# Mutating a minibinder against an archaeal adapter protein

Our target is the molybdopterin-guanine dinucleotide biosynthesis adapter protein of a Heimdallarchaeota archaeon. The site is a set of largely hydrophobic strands bordered by loops and helices.

Target sequence: MKNNINQIFFMGLSGSGKTTLIEKIIPEISEISIFTIKFMHHAEFTVDPSYKDTRRHRNSGSVYTVCYAPNETILLINEEKRGTMLDFDELYNKLPPVDLVLVEGLNHPPKGSTIILILKNPNDFGYYKDQLAHLNVIAIVCRTKFDLNSEIQFSPVLNMMNYEDFDELIRVIRQQLK

Starting binder, 72 residues: MKVTTENGVTITAEYDEDGDILIRIIDPNRSPSDLDDLDLVERYLEVAFRAAEFGREGRPLEPSMDRILYRR

Predicted structure:
Amino acid sequence: MKNNINQIFFMGLSGSGKTTLIEKIIPEISEISIFTIKFMHHAEFTVDPSYKDTRRHRNSGSVYTVCYAPNETILLINEEKRGTMLDFDELYNKLPPVDLVLVEGLNHPPKGSTIILILKNPNDFGYYKDQLAHLNVIAIVCRTKFDLNSEIQFSPVLNMMNYEDFDELIRVIRQQLK
Amino acid sequence: MKVTTENGVTITAEYDEDGDILIRIIDPNRSPSDLDDLDLVERYLEVAFRAAEFGREGRPLEPSMDRILYRR
Repeated sequence: MKNNINQIFFMGLSGSGKTTLIEKIIPEISEISIFTIKFMHHAEFTVDPSYKDTRRHRNSGSVYTVCYAPNETILLINEEKRGTMLDFDELYNKLPPVDLVLVEGLNHPPKGSTIILILKNPNDFGYYKDQLAHLNVIAIVCRTKFDLNSEIQFSPVLNMMNYEDFDELIRVIRQQLK
Repeated sequence: MKVTTENGVTITAEYDEDGDILIRIIDPNRSPSDLDDLDLVERYLEVAFRAAEFGREGRPLEPSMDRILYRR
């Protein structure tokens, strides 16, 4: 990314709930401009599959929604919300100013990237352990309660189905925007 | 609006039924290995946002719009 834009990468296996979690987050921080990006590594090379996922992010409140697939890039702009955002920097005619970029589906975020890890079950943690050593993990999210003892205890482990934990997740995300 | 660029890239910029702008870039030359290249994604987005501006203004898309995809 060209500018110093806040980016959060959502890591997790297919079916772990990444898209659902992003859709729940977007409306809770609707006062800022949000850009979403979905990388699709398993999509067939067809014109249509990516528009359904793009519409999900847009319908949740994303102003700019991107699907980046093997031979196709889609950008959907919510023109109504774009017109109401506090967006004042158009001097360079490049990417519009955004406050936060939410990314799902990138297999290998760059070293030092800020990430939220979504686990379907606790046993999946071991798969990520070595990768996490080079990343800024701000939260680990799971659909069920479980205990991660030890090596990354400074990152909260949150149950996405518990609204107190979800409120904590939102606070953690907001701390990145400062 | 639609253009096929000098490199064979198809760029479409259209309003949908909700009044949103939908930009579609179909690049037959893109390698599957490029999916993890964030710098390339940024270049595609630059093309897409420029195409959106042309679409808002009702301007014809330019055959040269894809040149930034191949810039070093």

The binder's third strand pairs with the backbone of target Thr73, Leu75 and Ile77, and a loop leads into its first helix, which lies across the target's strands. All structures and binding effects here are computed, not measured, and may be mistaken.

## Leu22Phe

Does Leu22Phe raise predicted binding? It doesn't; it lowers it. Binder Leu22, on the pairing strand, rests against target Leu76. With phenylalanine, no reliable bound arrangement emerges, perhaps because the ring is too bulky there.

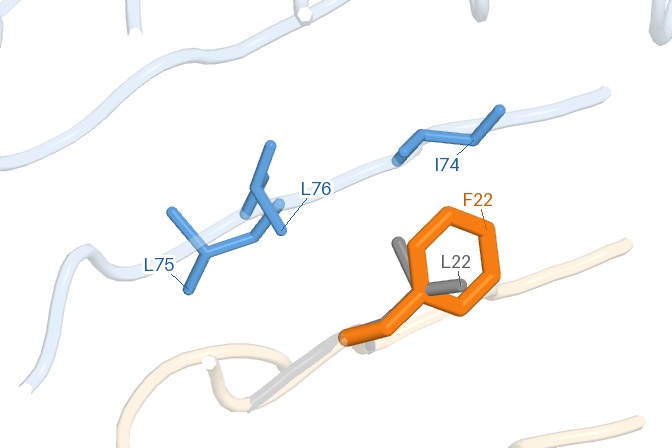
Leu22Phe, with the old side chain gray, the new one orange, and target Ile74, Leu75 and Leu76 blue. Dashes in these pictures mark polar contacts in a single prediction; only those that persist from model to model count as bonds in the text.

## Arg24Tyr + Asp36Leu

What does Arg24Tyr + Asp36Leu do to affinity? Predicted affinity falls sharply. The binder's strand residue Arg24 forms a salt bridge with target Glu72, while its loop residue Asp36 touches target Leu106. The variant has no dependable placement. Losing the charge pair may matter, but we cannot separate the mutations.

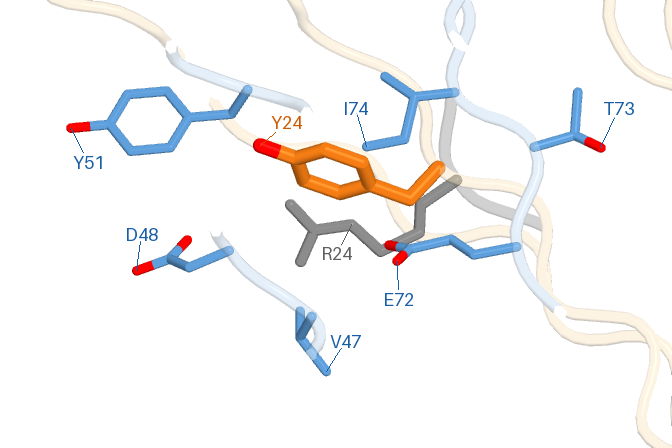
Arg24Tyr, overlaid on the earlier pose, near target Val47, Asp48 and Glu72.

## Val41Ala + Leu45Ile

Would you keep Val41Ala + Leu45Ile or drop it? Keep it; predicted binding improves, making this the running best. On the binder's helix, Ala41 retains valine's contacts with target Phe39 and Tyr68. Ile45 meets target Phe35 and Val66, as leucine does, and adds Ile37. Together they may seat the helix more snugly, although polar contacts also shift elsewhere.

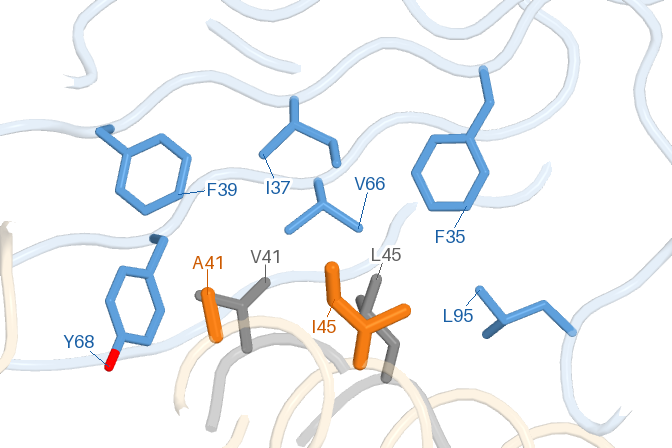
Val41Ala + Leu45Ile among target Phe35, Ile37, Phe39, Val66 and Tyr68.

## Ile45Glu

Does Ile45Glu strengthen binding? No; predicted binding is far weaker. Binder Ile45 sits against target Phe35, Ile37 and Val66, and with glutamate the complex becomes uncertain. Burying a charge among these nonpolar side chains is probably too costly.

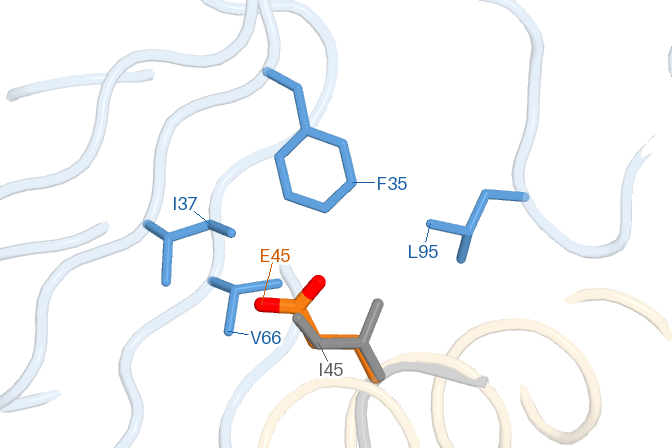
Ile45Glu, overlaid on the earlier pose, near target Phe35, Ile37 and Val66.

## Ile23Val

How does Ile23Val affect affinity? Computed affinity increases, so valine joins the running best. Both versions of this binder strand residue touch target Leu75 and hydrogen-bond to it backbone to backbone. Valine is smaller and still suits a strand, but the contacts don't explain the gain.

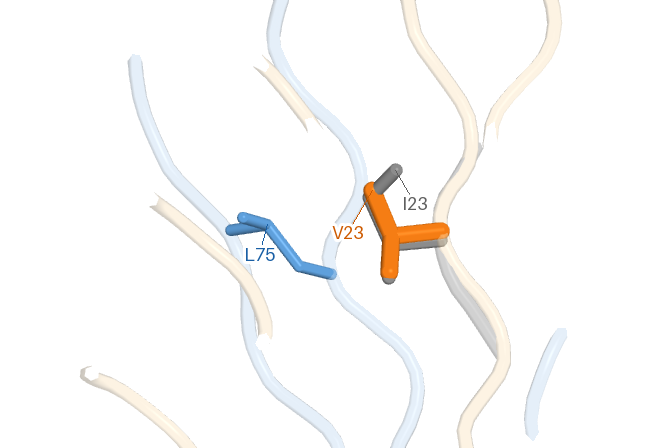
Ile23Val beside target Leu75.

## Glu53Arg

Should we keep Glu53Arg? Yes; predicted binding improves greatly, and we carry it forward. Glu53, on the binder's helix, has no stable partner, whereas arginine grazes target Phe88 and Tyr92. Elsewhere, binder Asp36 gains hydrogen bonds to the backbone of target Asn107 and His108, while other hydrogen bonds disappear. The charge reversal may help, since such light contact hardly explains so large a gain.

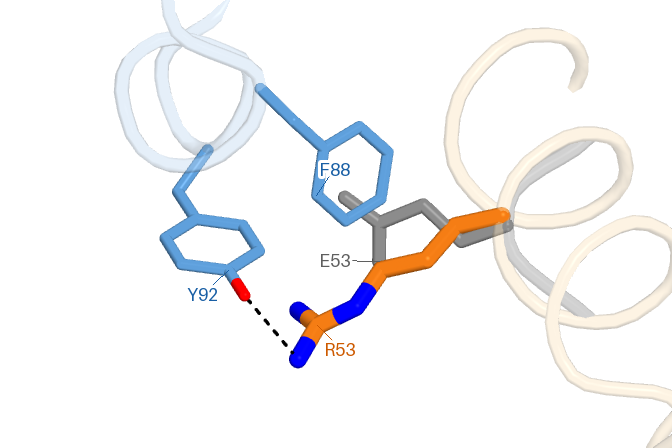
Glu53Arg with target Phe88 and Tyr92.

## Ile45Leu + Phe49Glu

Does Ile45Leu + Phe49Glu raise binding? It doesn't; predicted binding drops steeply. Next to Ile45 on the binder's helix, Phe49 nestles among target Phe35, Tyr64, Leu75, Ile77 and Pro96. The variant finds no convincing fit. Since the starting design tolerates Leu45, the likelier cause is exchanging the ring for a charge.

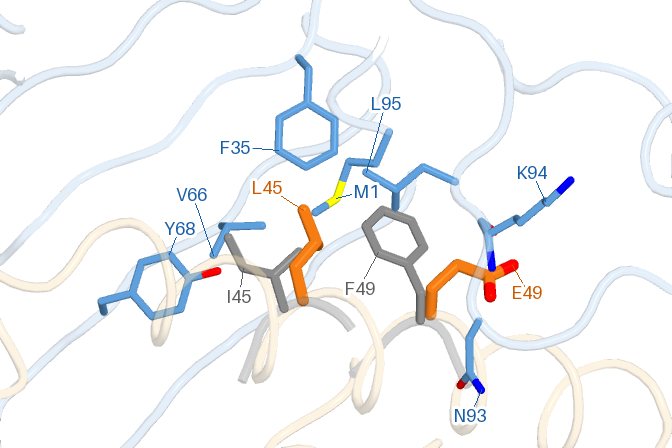
Ile45Leu + Phe49Glu with target Phe35, Val66, Tyr68 and Lys94.

## Val23Ile + Ala41Asp

What happens to affinity with Val23Ile + Ala41Asp? Modelled affinity decreases greatly. Binder Val23 contacts target Leu75, and binder Ala41 faces target Phe39 and Tyr68, but the variant cannot be placed reliably. Restoring isoleucine undoes an earlier gain, and pressing aspartate against aromatic rings probably costs more.

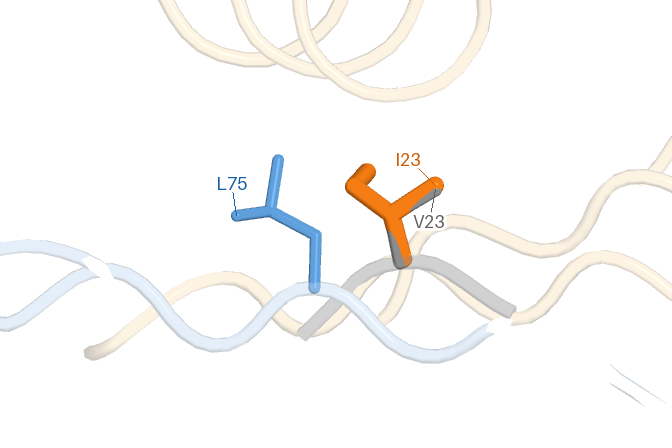
Val23Ile, overlaid on the earlier pose, beside target Leu75.

## Asp36Glu

Would you keep Asp36Glu or drop it? Either way; predicted binding hardly shifts, and the running best retains aspartate. From the binder's loop, both acids hydrogen-bond to the backbone of target Asn107 and His108. The longer glutamate also reaches target His41, but binder Arg30 loses hydrogen bonds to target Glu72 and Thr73 while gaining one to Tyr68. These changes may cancel.

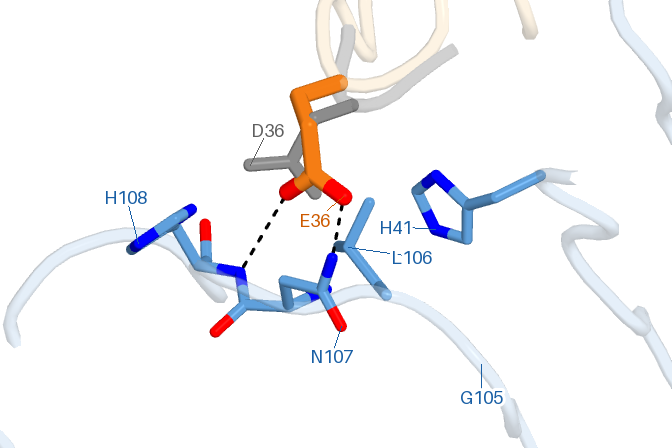
Asp36Glu near target His41, Leu106, Asn107 and His108.

## Arg24Met + Arg30Leu

Does Arg24Met + Arg30Leu improve binding? No; it is predicted to be much weaker. Binder Arg24 pairs with target Glu72, and Arg30, in the binder's loop, hydrogen-bonds to target Thr73 and the backbone of Ala69 and Glu72. Neither nonpolar replacement can supply those bonds, which may be why no clear binding mode remains.

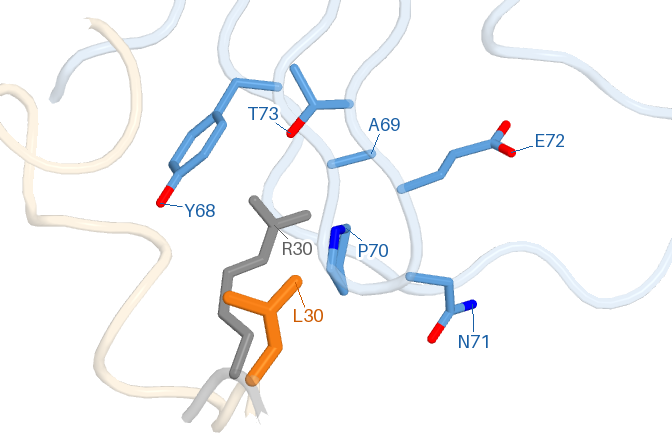
Arg30Leu, overlaid on the earlier pose, along target Tyr68 through Thr73.

## Ile26Leu

What effect does Ile26Leu have on affinity? The prediction shows no discernible effect, so isoleucine stays. At the end of the binder's pairing strand, Ile26 only brushes target Asn71 and Glu72, while leucine leans on Glu72. Swapping similar hydrophobic groups at this polar margin seems to offer little.

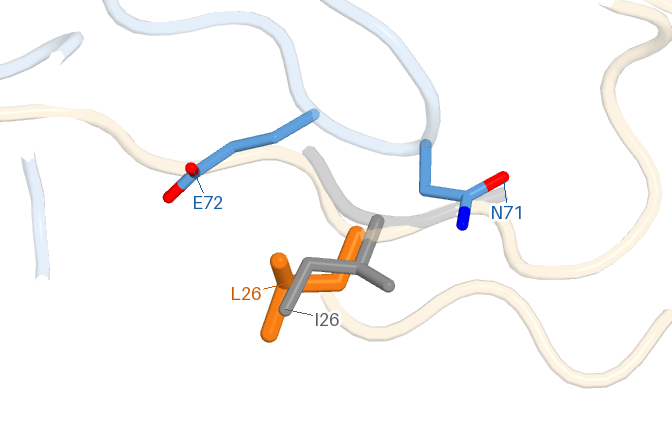
Ile26Leu beside target Asn71 and Glu72.

## Ile25Asn

Is Ile25Asn one to keep or drop? Drop it; predicted binding suffers badly. Binder Ile25 pairs with target Thr73 through its backbone, which asparagine could also do, yet the variant's placement is uncertain. Possibly asparagine, being polar and less suited to strands, destabilizes the binder's own sheet.

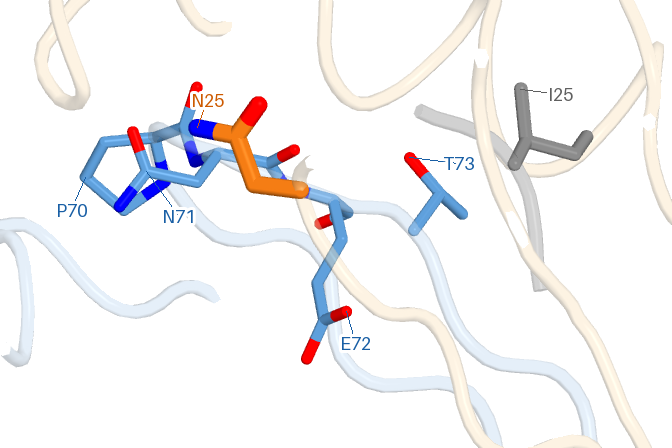
Ile25Asn, overlaid on the earlier pose, along target Pro70 through Thr73.

## Tyr44Leu + Glu46Lys

Does Tyr44Leu + Glu46Lys raise predicted binding? It doesn't; it lowers it greatly. On the binder's helix, Tyr44 touches target Tyr68 and Thr73, whereas leucine reaches only Tyr68. Binder position 46 trades a glancing contact with target Lys94 for packing against Asn93, and the binder's loop loses hydrogen bonds. The missing ring, a positive charge near Lys94, or both could be responsible.

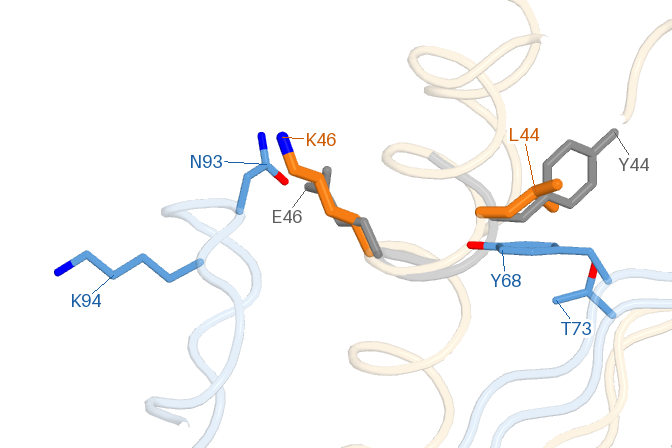
Tyr44Leu + Glu46Lys with target Tyr68, Thr73, Asn93 and Lys94.

## Phe49Leu + Arg53Glu

How does affinity respond to Phe49Leu + Arg53Glu? Predicted affinity decreases. Binder Leu49 still touches target Tyr64 and Leu75 but misses Phe35, Ile77 and Pro96, suggesting an underfilled patch. However, binder Glu53 also reverses a favorable mutation and gives up its light contacts, so we cannot blame leucine alone.

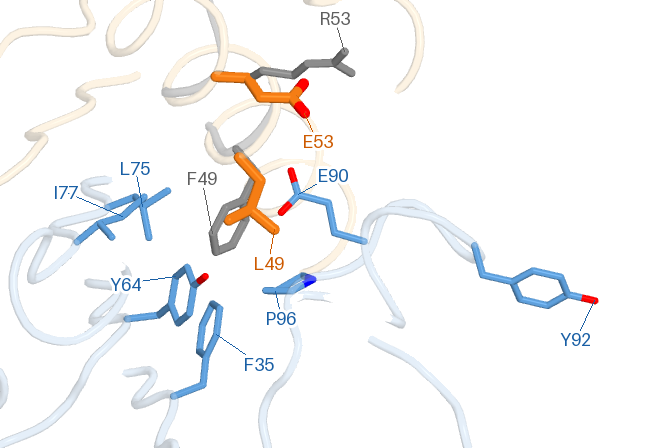
Phe49Leu + Arg53Glu among target Phe35, Tyr64, Leu75, Ile77, Tyr92 and Pro96.

## Val23Gln + Arg24Phe

Would you keep Val23Gln + Arg24Phe or drop it? Drop it; expected binding suffers severely. On the binder's strand, glutamine puts a polar group where valine meets target Leu75, and phenylalanine cannot form arginine's salt bridge with target Glu72. Either could explain why no trustworthy complex emerges.

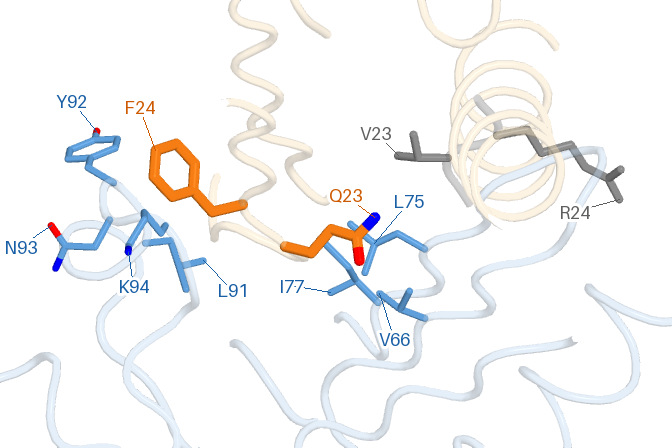
Val23Gln + Arg24Phe, overlaid on the earlier pose, with target Val66, Leu75, Ile77 and Tyr92.

## What this target wants

The overall best design carries Ile23Val + Val41Ala + Leu45Ile + Glu53Arg. Its interface is modelled with confidence, and its predicted binding is far better than the starting design's.

Final sequence: MKVTTENGVTITAEYDEDGDILVRIIDPNRSPSDLDDLDLAERYIEVAFRAARFGREGRPLEPSMDRILYRR

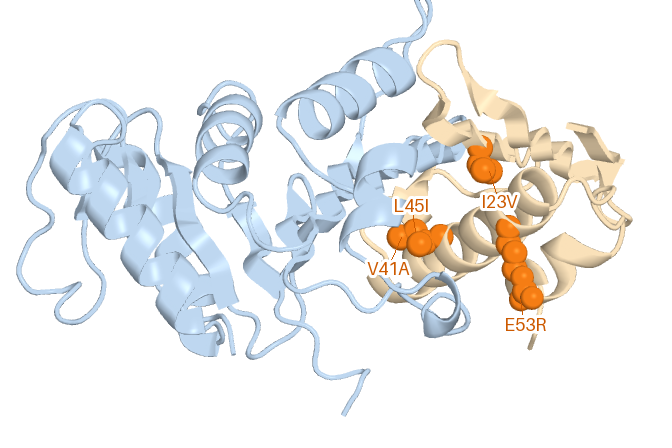
The final complex, with the target pale blue, the binder pale orange and the mutated side chains as orange spheres.

The predictions favor a binder strand that pairs with the target through β-branched residues at 21, 23 and 25, with valine at 23 and leucine at 22. Around it, the best design matches charges: binder Asp16 and Asp18 meet target Arg55, binder Asp20 meets target Arg58, and binder Arg24 meets target Glu72. The binder's loop supplies hydrogen bonds through Arg30 and either acid at 36.

On the binder's helix, the predictions favor small Ala41 together with Ile45, and arginine over glutamate at 53. The rings at 44 and 49 look worth preserving, though, like Arg24 and Arg30, they are only tested in paired mutations. The modelled results argue against a bulky ring at 22, polar residues at 23 or 25, and acids at 41, 45 or 49, where the helix covers the target's hydrophobic face.